User: The target is the large subunit of bacterial methylmalonyl-CoA mutase.

Target sequence: MTFNQPPPYSPRVVMAKTSLDGHWRGITIVEHALREAGFEIVLLGMATRDEIMSAVIQEDPDLVGLNVGGRLDLVLSLVDEIAKLESPPPVIVGGIITPSAKRTLEALGVDAFPPGSKLTSIVEAAKRLTNFN

Starting minibinder: MPRFYYETKDPEDRRFYRRFERDVDRIYRRLERLDREEAREFILELIEEGNYDELDQLDYEYLDPEDLERILELR

Co-folded model of the target and the binder:
């Protein structure tokens, strides 16, 4: 606890889907849950790897949320590239995540949220990773 | 099978995909039998239970963006 603490900020989350399939209800539902919890969301929708990296650098977010749309290799590439930034934000990954993909992501220190993951669990992880209440 | 930039020979992953596709089909079949109000309540239940990735697989005509926004506002 600190004295003279400034007013609370809304932590900023950059969210993107790495798939070209156009399915975006899931990412919208998560976005809504995070907005209700007080997060500021920059939603890219479907974006290329370069677009996502440019947005992460430009927005300097407190958290990055990625949706796996069938291309785990793109998500893994992004996780690696983000980790190389000078002050890398934490990364969470949701979507259609297989058991083997979940193990791989967790071995990299990334929280993974496969089908069946409660919205409350995602929100609590986001709060923990950004030190937000 | 889901869209296919990722392919696995892992038996556990294959069983996951089969279960996932079965679950999507079950949801679709139930939605066909529900009226509009019943469907709305069922979709809310799915969202609360963490089944929004399954909802994401439905054809646009079953849950368009406007309908989704209304449902989320009712939570």
């Amino acid at each position: 606890m600190t004295f003279n603490q400034p007013p609370p900020y809304s932590p900023r989350v950059v969210m993107a889907k790495t798939s070209l399939d156009g399915h975006w209800r899931g990412i919208t539902i998560v976005e809504h849950a995070l907005r209700e919890a007080g997060f500021e969301i920059v939603l890219l929708g479907m974006a290329t790897r370069d677009e996502i990296m440019s947005a992460v650098i430009q927005e300097d977010p407190d958290l990055v949320g990625l949706n796996v749309g069938g291309r785990l290799d793109l998500v893994l590439s992004l996780v690696d590239e983000i980790a190389k930034l000078e002050s890398p934000p934490p990364v969470i990954v949701g979507g259609i995540i297989t058991p083997s993909a979940k193990r791989t992501l967790e071995a990299l220190g990334v929280d993974a949220f496969p089908p069946g993951s409660k919205l409350t669990s995602i929100v609590e992880a986001a709060k923990r990773l950004t030190n937000f209440n | 099978m889901p869209r296919f930039y990722y392919e696995t020979k892992d038996p556990e992953d294959r069983r996951f995909y089969r279960r996932f596709e079965r679950d999507v089909d079950r949801i679709y079949r139930r939605l066909e039998r529900l009226d509009r109000e019943e469907a709305r309540e069922f979709i809310l239940e799915l969202i609360e239970e963490g089944n929004y990735d399954e909802l994401d697989q439905l054809d646009y005509e079953y849950l368009d963006p406007e309908d989704l926004e209304r449902i989320l506002e009712l939570r």

Advisor: All structures here are computed models of binder and target together, and all binding outcomes are predictions, not measurements.

User: The first mutant has F to I at position 4, a loop residue with no steady target contact. What would you expect?

Advisor: Expect roughly unchanged binding. I4 lies against the target's D21, G69 and G70, but these contacts seem to add little. The starting design remains the baseline.

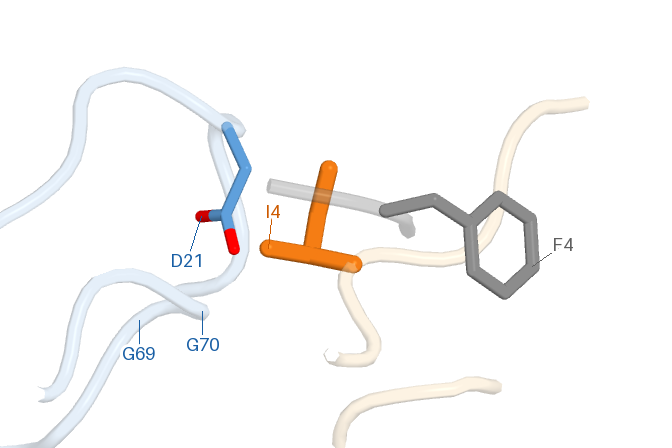
F to I at position 4, with the old side chain gray, the new one orange, and target D21, G69 and G70 blue. Dashes in these pictures mark polar contacts in a single prediction; only those that persist from model to model count as bonds in the text.

User: Take E to Y at position 12 and G to L at position 50. E12, in helix 1, touches target P99 and forms a salt bridge with R103; loop residue G50 makes a backbone-to-backbone hydrogen bond with target G116. Is binding kept, gained or lost?

Advisor: A large loss is predicted. Y12 only grazes target P99, while L50 rests against target G116, S117 and K118 without the hydrogen bond. Losing either polar interaction could be responsible.

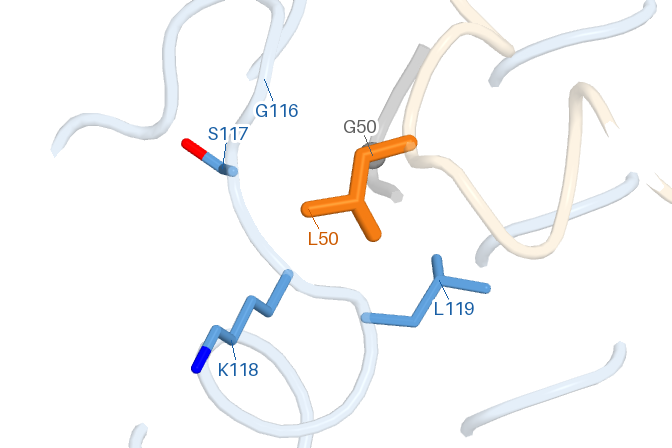
G to L at position 50, beside target G116, S117, K118 and L119.

User: Y52, in helix 3, contacts target G26, I29, V30 and L119 and hydrogen-bonds to the S117 backbone. True or false: Y to S at position 52 weakens predicted binding.

Advisor: False; it is predicted to bind about as well. S52 only brushes target G26 and I29, and binder D53 gains contact with target I96. The contacts don't explain why losing the ring costs so little. The baseline stays.

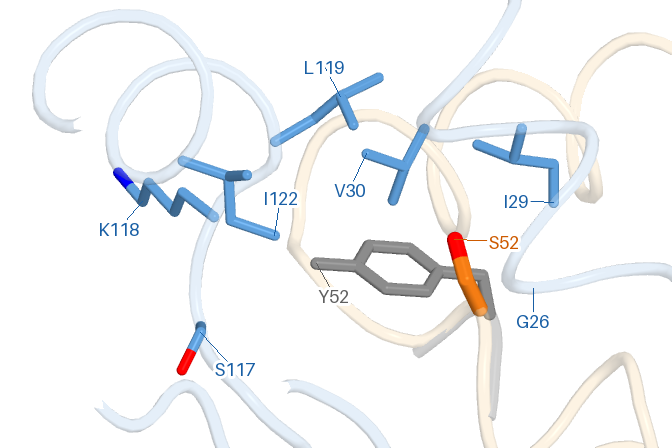
Y to S at position 52, with target G26, I29, V30, S117 and L119.

User: What would you expect from G to L at position 50 with L to V at position 68? G50 bonds to target G116, and L68, in helix 4, touches target R25, T28 and I29.

Advisor: Expect much weaker binding. L50 again lacks the backbone bond, and the shorter V68 meets target W24 and R25 but loses T28 and I29. Both mutants with L50 fare badly, suggesting this loop needs glycine's flexibility, though neither isolates that edit.

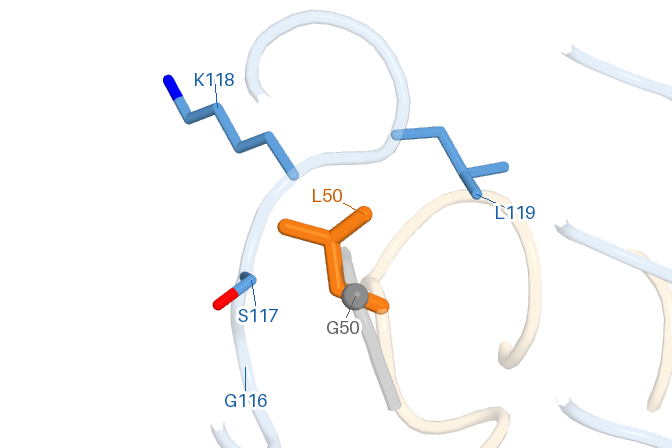
G to L at position 50, with target residues G116 through L119.

User: D56, in helix 3, touches target H23 and R25 and hydrogen-bonds to the backbone of target W24, R25 and G26. Does D to L at position 56 keep, gain or lose binding?

Advisor: It is predicted to lose binding. L56 still touches target R25 and bonds to H23 through its own backbone, but binder L55 and L58 lose their bonds to target R25. Aspartate probably anchors this region by accepting hydrogen bonds from backbone NH groups, which leucine's side chain cannot do.

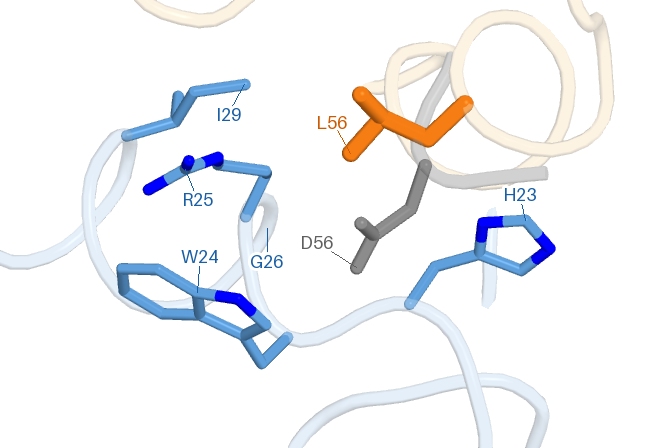
D to L at position 56, near target H23, W24, R25 and G26.

User: Q57, in helix 3, only grazes target H23, R25 and I96. True or false: with Q to Y at position 57, predicted binding falls below the baseline's.

Advisor: False; it is predicted to bind better. Y57 settles against target H23, and binder L55 gains packing with target R25. The broad ring probably gives histidine a firmer surface than flexible glutamine does. This mutant becomes the baseline.

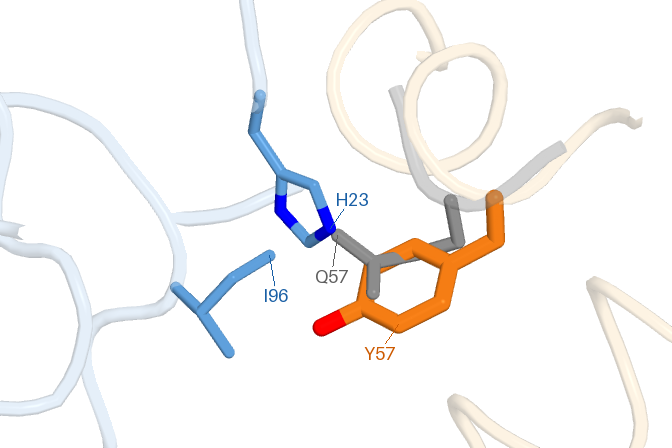
Q to Y at position 57, with target H23 and I96.

User: What would you expect from Y to M at position 57 with L to K at position 58? Y57 touches target H23, and loop residue L58 bonds through its backbone to target R25.

Advisor: Expect far weaker binding. The binder shifts, M57 only skims target R25 and T28, and K58 has no steady contact. Losing the ring may matter, as may adding positive charge near the target's arginine.

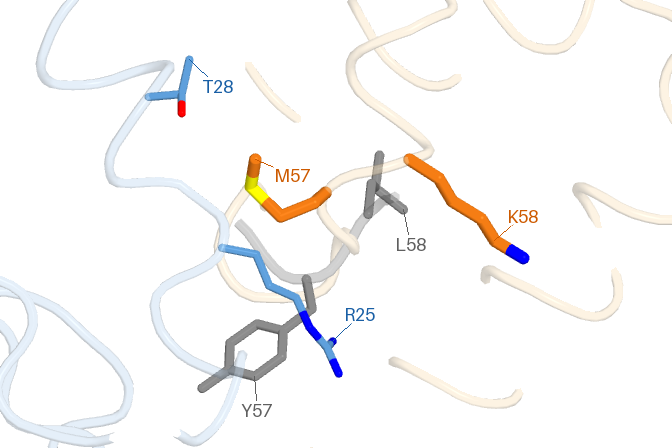
Y to M at position 57 and L to K at position 58, with target R25 and T28.

User: In the baseline, L68 sits against target W24, R25, T28 and I29. Would L to F at position 68 keep, gain or lose binding?

Advisor: A loss is predicted. F68 touches the same residues, while binder Y52 loses contact with target V30. The ring may be too bulky here, though the contacts alone don't establish that.

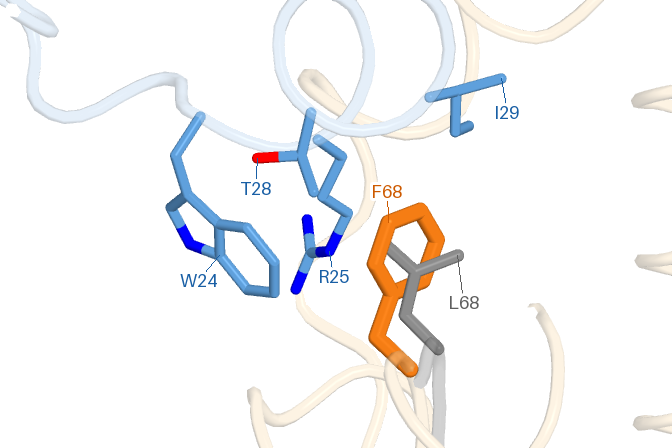
L to F at position 68, with target W24, R25, T28 and I29.

User: D53, in helix 3, touches target G95, I96 and P115; P65, in helix 4, touches target W24. True or false: D to W at position 53 with P to R at position 65 weakens predicted binding.

Advisor: False; predicted binding improves, and both edits join the baseline. W53 spreads across target G26, V30, G94, G95 and P115 and hydrogen-bonds to the F113 backbone. R65 keeps the contact with target W24. Tryptophan plausibly fills space beside the glycines while donating a bond from its ring NH, but either edit could contribute.

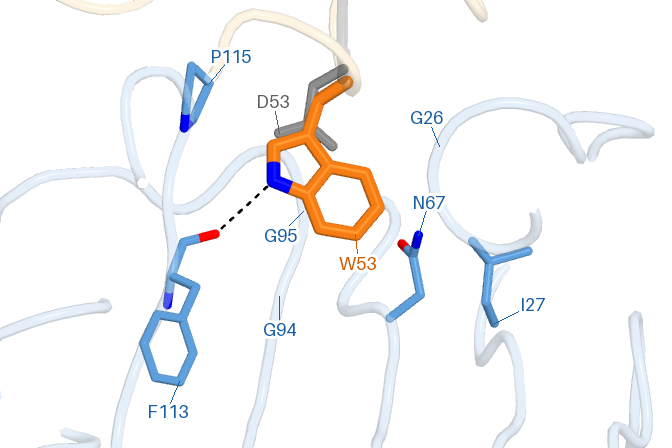
D to W at position 53, with target G26, G94, G95, F113 and P115.

User: What would you expect from D to F at position 56, replacing the aspartate that bonds to the target backbone from W24 to G26?

Advisor: Expect much weaker binding. F56 leans on target R25 and I29 without those bonds, and binder Y52 loses its hold on target S117. As with leucine, nonpolar contact seems a poor substitute for the carboxylate.

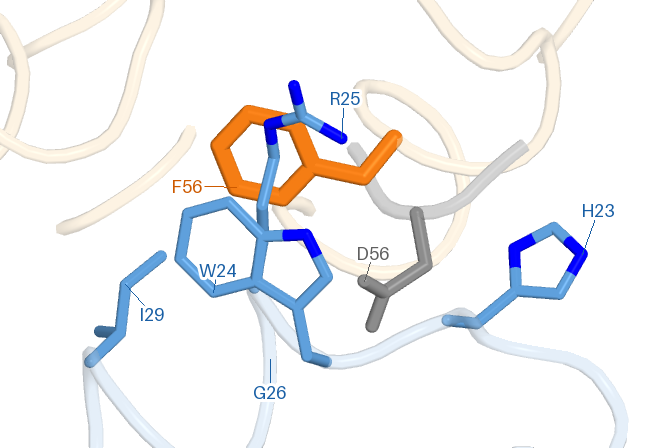
D to F at position 56, with target H23, W24, R25, G26 and I29.

User: The binder's terminal R75 makes only glancing contact with target E36 and L119. Is R to Y at position 75 expected to keep, gain or lose binding?

Advisor: It is expected to keep it. Y75 rests on target L119, and binder L72 gains a backbone bond to target H32. The chain end may be too peripheral to matter much. The baseline is unchanged.

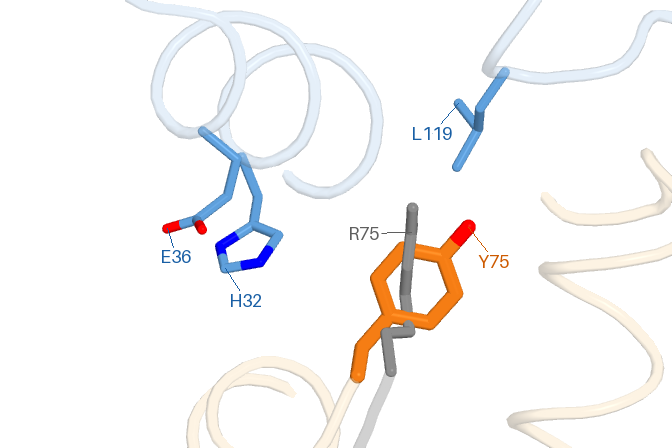
R to Y at position 75, with target H32, E36 and L119.

User: Loop residue L63 lies against target R25 and bonds to it through the backbone. True or false: L to R at position 63 lowers predicted binding.

Advisor: True, it is predicted to bind less well. R63 keeps the backbone bond but loses the packing. Leucine probably cushions the hydrocarbon part of target R25, whereas another arginine brings a like charge.

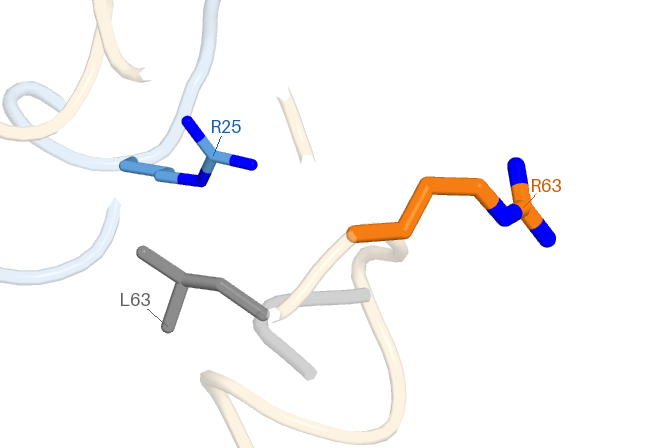
L to R at position 63, beside target R25.

User: What would you expect from D to L at position 56 with L to I at position 68? D56 bonds to the target's W24 to G26 backbone, and L68 touches target W24, R25, T28 and I29.

Advisor: Expect far weaker binding. L56 touches only target H23, and I68 only target W24 and I29, so both let go of R25. The missing aspartate bonds probably explain some of this, and isoleucine's different branching may add to it.

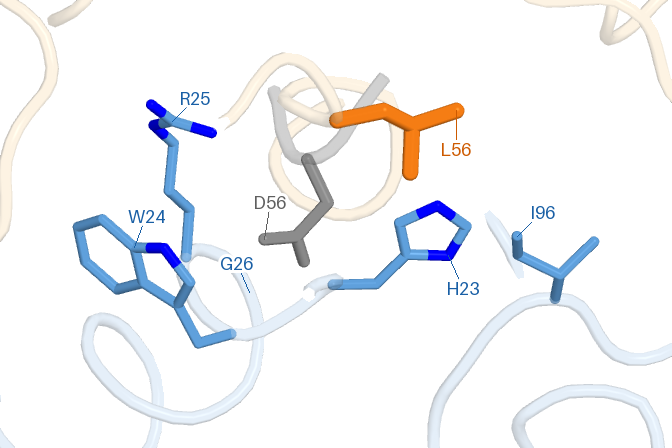
D to L at position 56, with target H23, W24, R25, G26 and I96.

User: Y17, in helix 1, touches target T98; L55, in helix 3, has packing and a backbone bond with target R25. Does Y to W at position 17 with L to I at position 55 keep, gain or lose binding?

Advisor: It is predicted to lose binding. W17 adds contact with target I96, while I55 still touches target R25 but loses the bond. Isoleucine branches close to the backbone and may disturb the helix, although tryptophan could also be at fault.

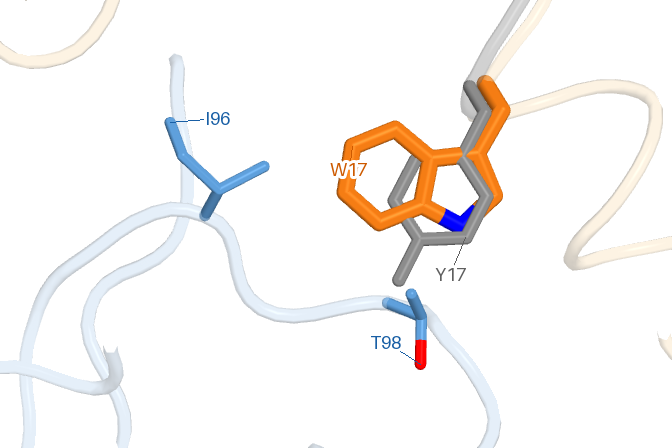
Y to W at position 17, with target I96 and T98.

User: L63 and L68 both touch target R25, and L68 also meets target W24, T28 and I29. True or false: L to M at position 63 with L to F at position 68 weakens predicted binding.

Advisor: True, predicted binding is weaker. Both positions keep their partners, so the contacts offer no explanation. F68 is unfavorable alone, making it the likelier cause.

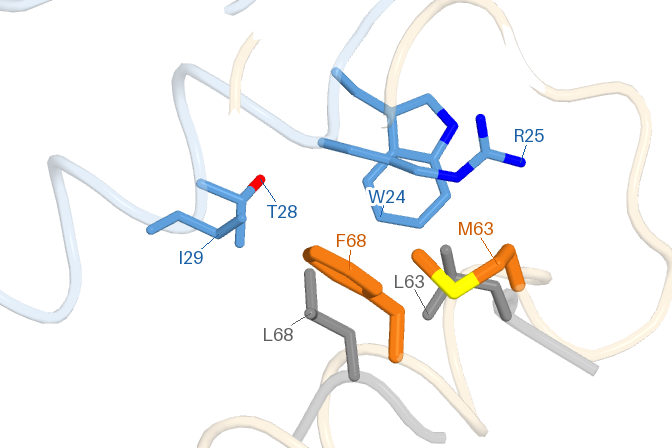
L to M at position 63 and L to F at position 68, with target W24, R25, T28 and I29.

User: What would you expect from D to L at position 10 with E to Q at position 48? Loop residue D10 grazes target S100 and R103, and E48, in helix 2, grazes target K118.

Advisor: Expect about the same binding. L10 scarcely reaches target S100, and Q48 remains at the fringe of target K118, so neither seems to contribute much. Neither edit is carried forward.

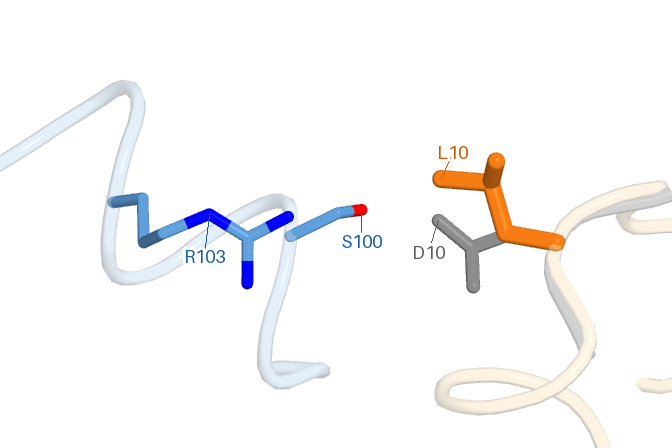
D to L at position 10, with target S100 and R103.

User: In this baseline, L58 has only faint contact with target R25. Does L to I at position 58 keep, gain or lose binding?

Advisor: It is predicted to keep it. I58 makes a backbone bond to target R25, as leucine does in the starting design, so the two seem interchangeable. The baseline retains leucine.

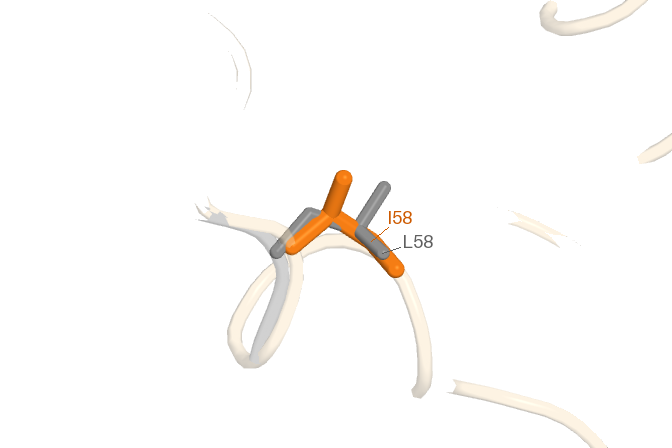
L to I at position 58, with no target residue close enough to draw.

User: D13, in helix 1, hydrogen-bonds to target T98 and S100, while L55 holds target R25. True or false: D to Q at position 13 with L to Q at position 55 weakens predicted binding.

Advisor: True, it is predicted to bind far less well. Q13 touches target T98 without the bonds, and Q55 only brushes target R25 and G26. The binder shifts, and its E12 loses the salt bridge to target R103. Loosening two separate patches at once probably unseats it.

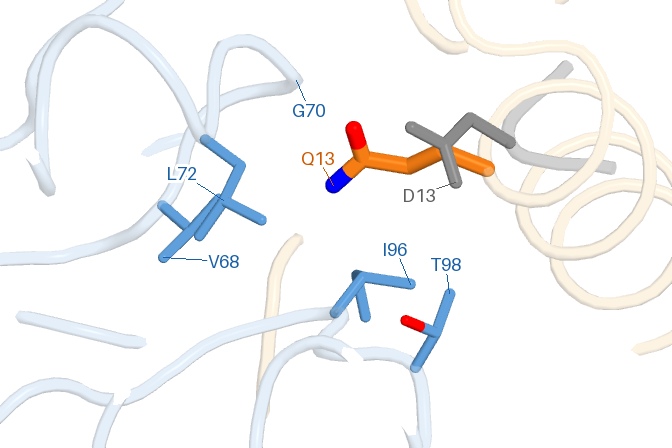
D to Q at position 13, with target V68, G70, L72, I96 and T98.

User: Which design is best overall?

Advisor: The best carries D to W at position 53, Q to Y at position 57 and P to R at position 65. It is predicted to bind far better than the start, with a confidently modelled interface.

Its sequence: MPRFYYETKDPEDRRFYRRFERDVDRIYRRLERLDREEAREFILELIEEGNYWELDYLDYEYLDREDLERILELR

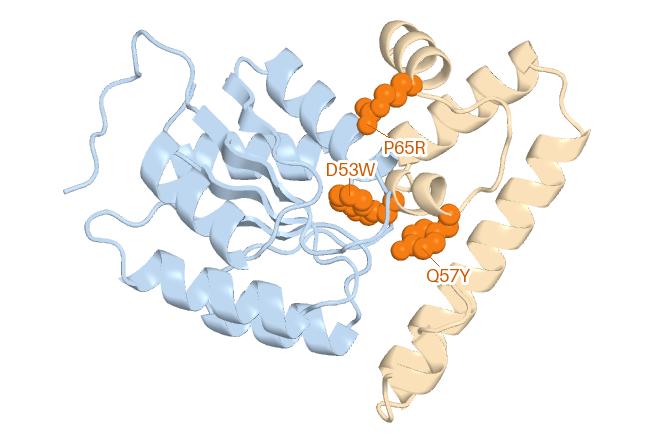
The final complex, with the target pale blue, the binder pale orange, and side chains that differ from the start as orange spheres.

User: What does this target want from a binder?

Advisor: The predictions favor aspartate at binder position 56, bonding to the target backbone from W24 to G26, with leucines at 63, 68 and probably 55 surrounding target R25. They favor tyrosine at 57 against target H23, and tryptophan at 53 beside target G94, G95 and P115, though its benefit is seen only together with arginine at 65.

Paired edits also suggest keeping the binder's E12 and D13 for target T98, S100 and R103, and its G50 for target G116. Binder F16 and F20 cover target I96 and P115, and binder I47 and L72 meet target I29, but no mutant tests them.

The predictions argue against nonpolar residues at 56, phenylalanine at 68 and arginine at 63. Added contacts at 4 and 75 bring little, and serine at 52 costs little, so the kind and location of a contact appear to matter more than how many there are.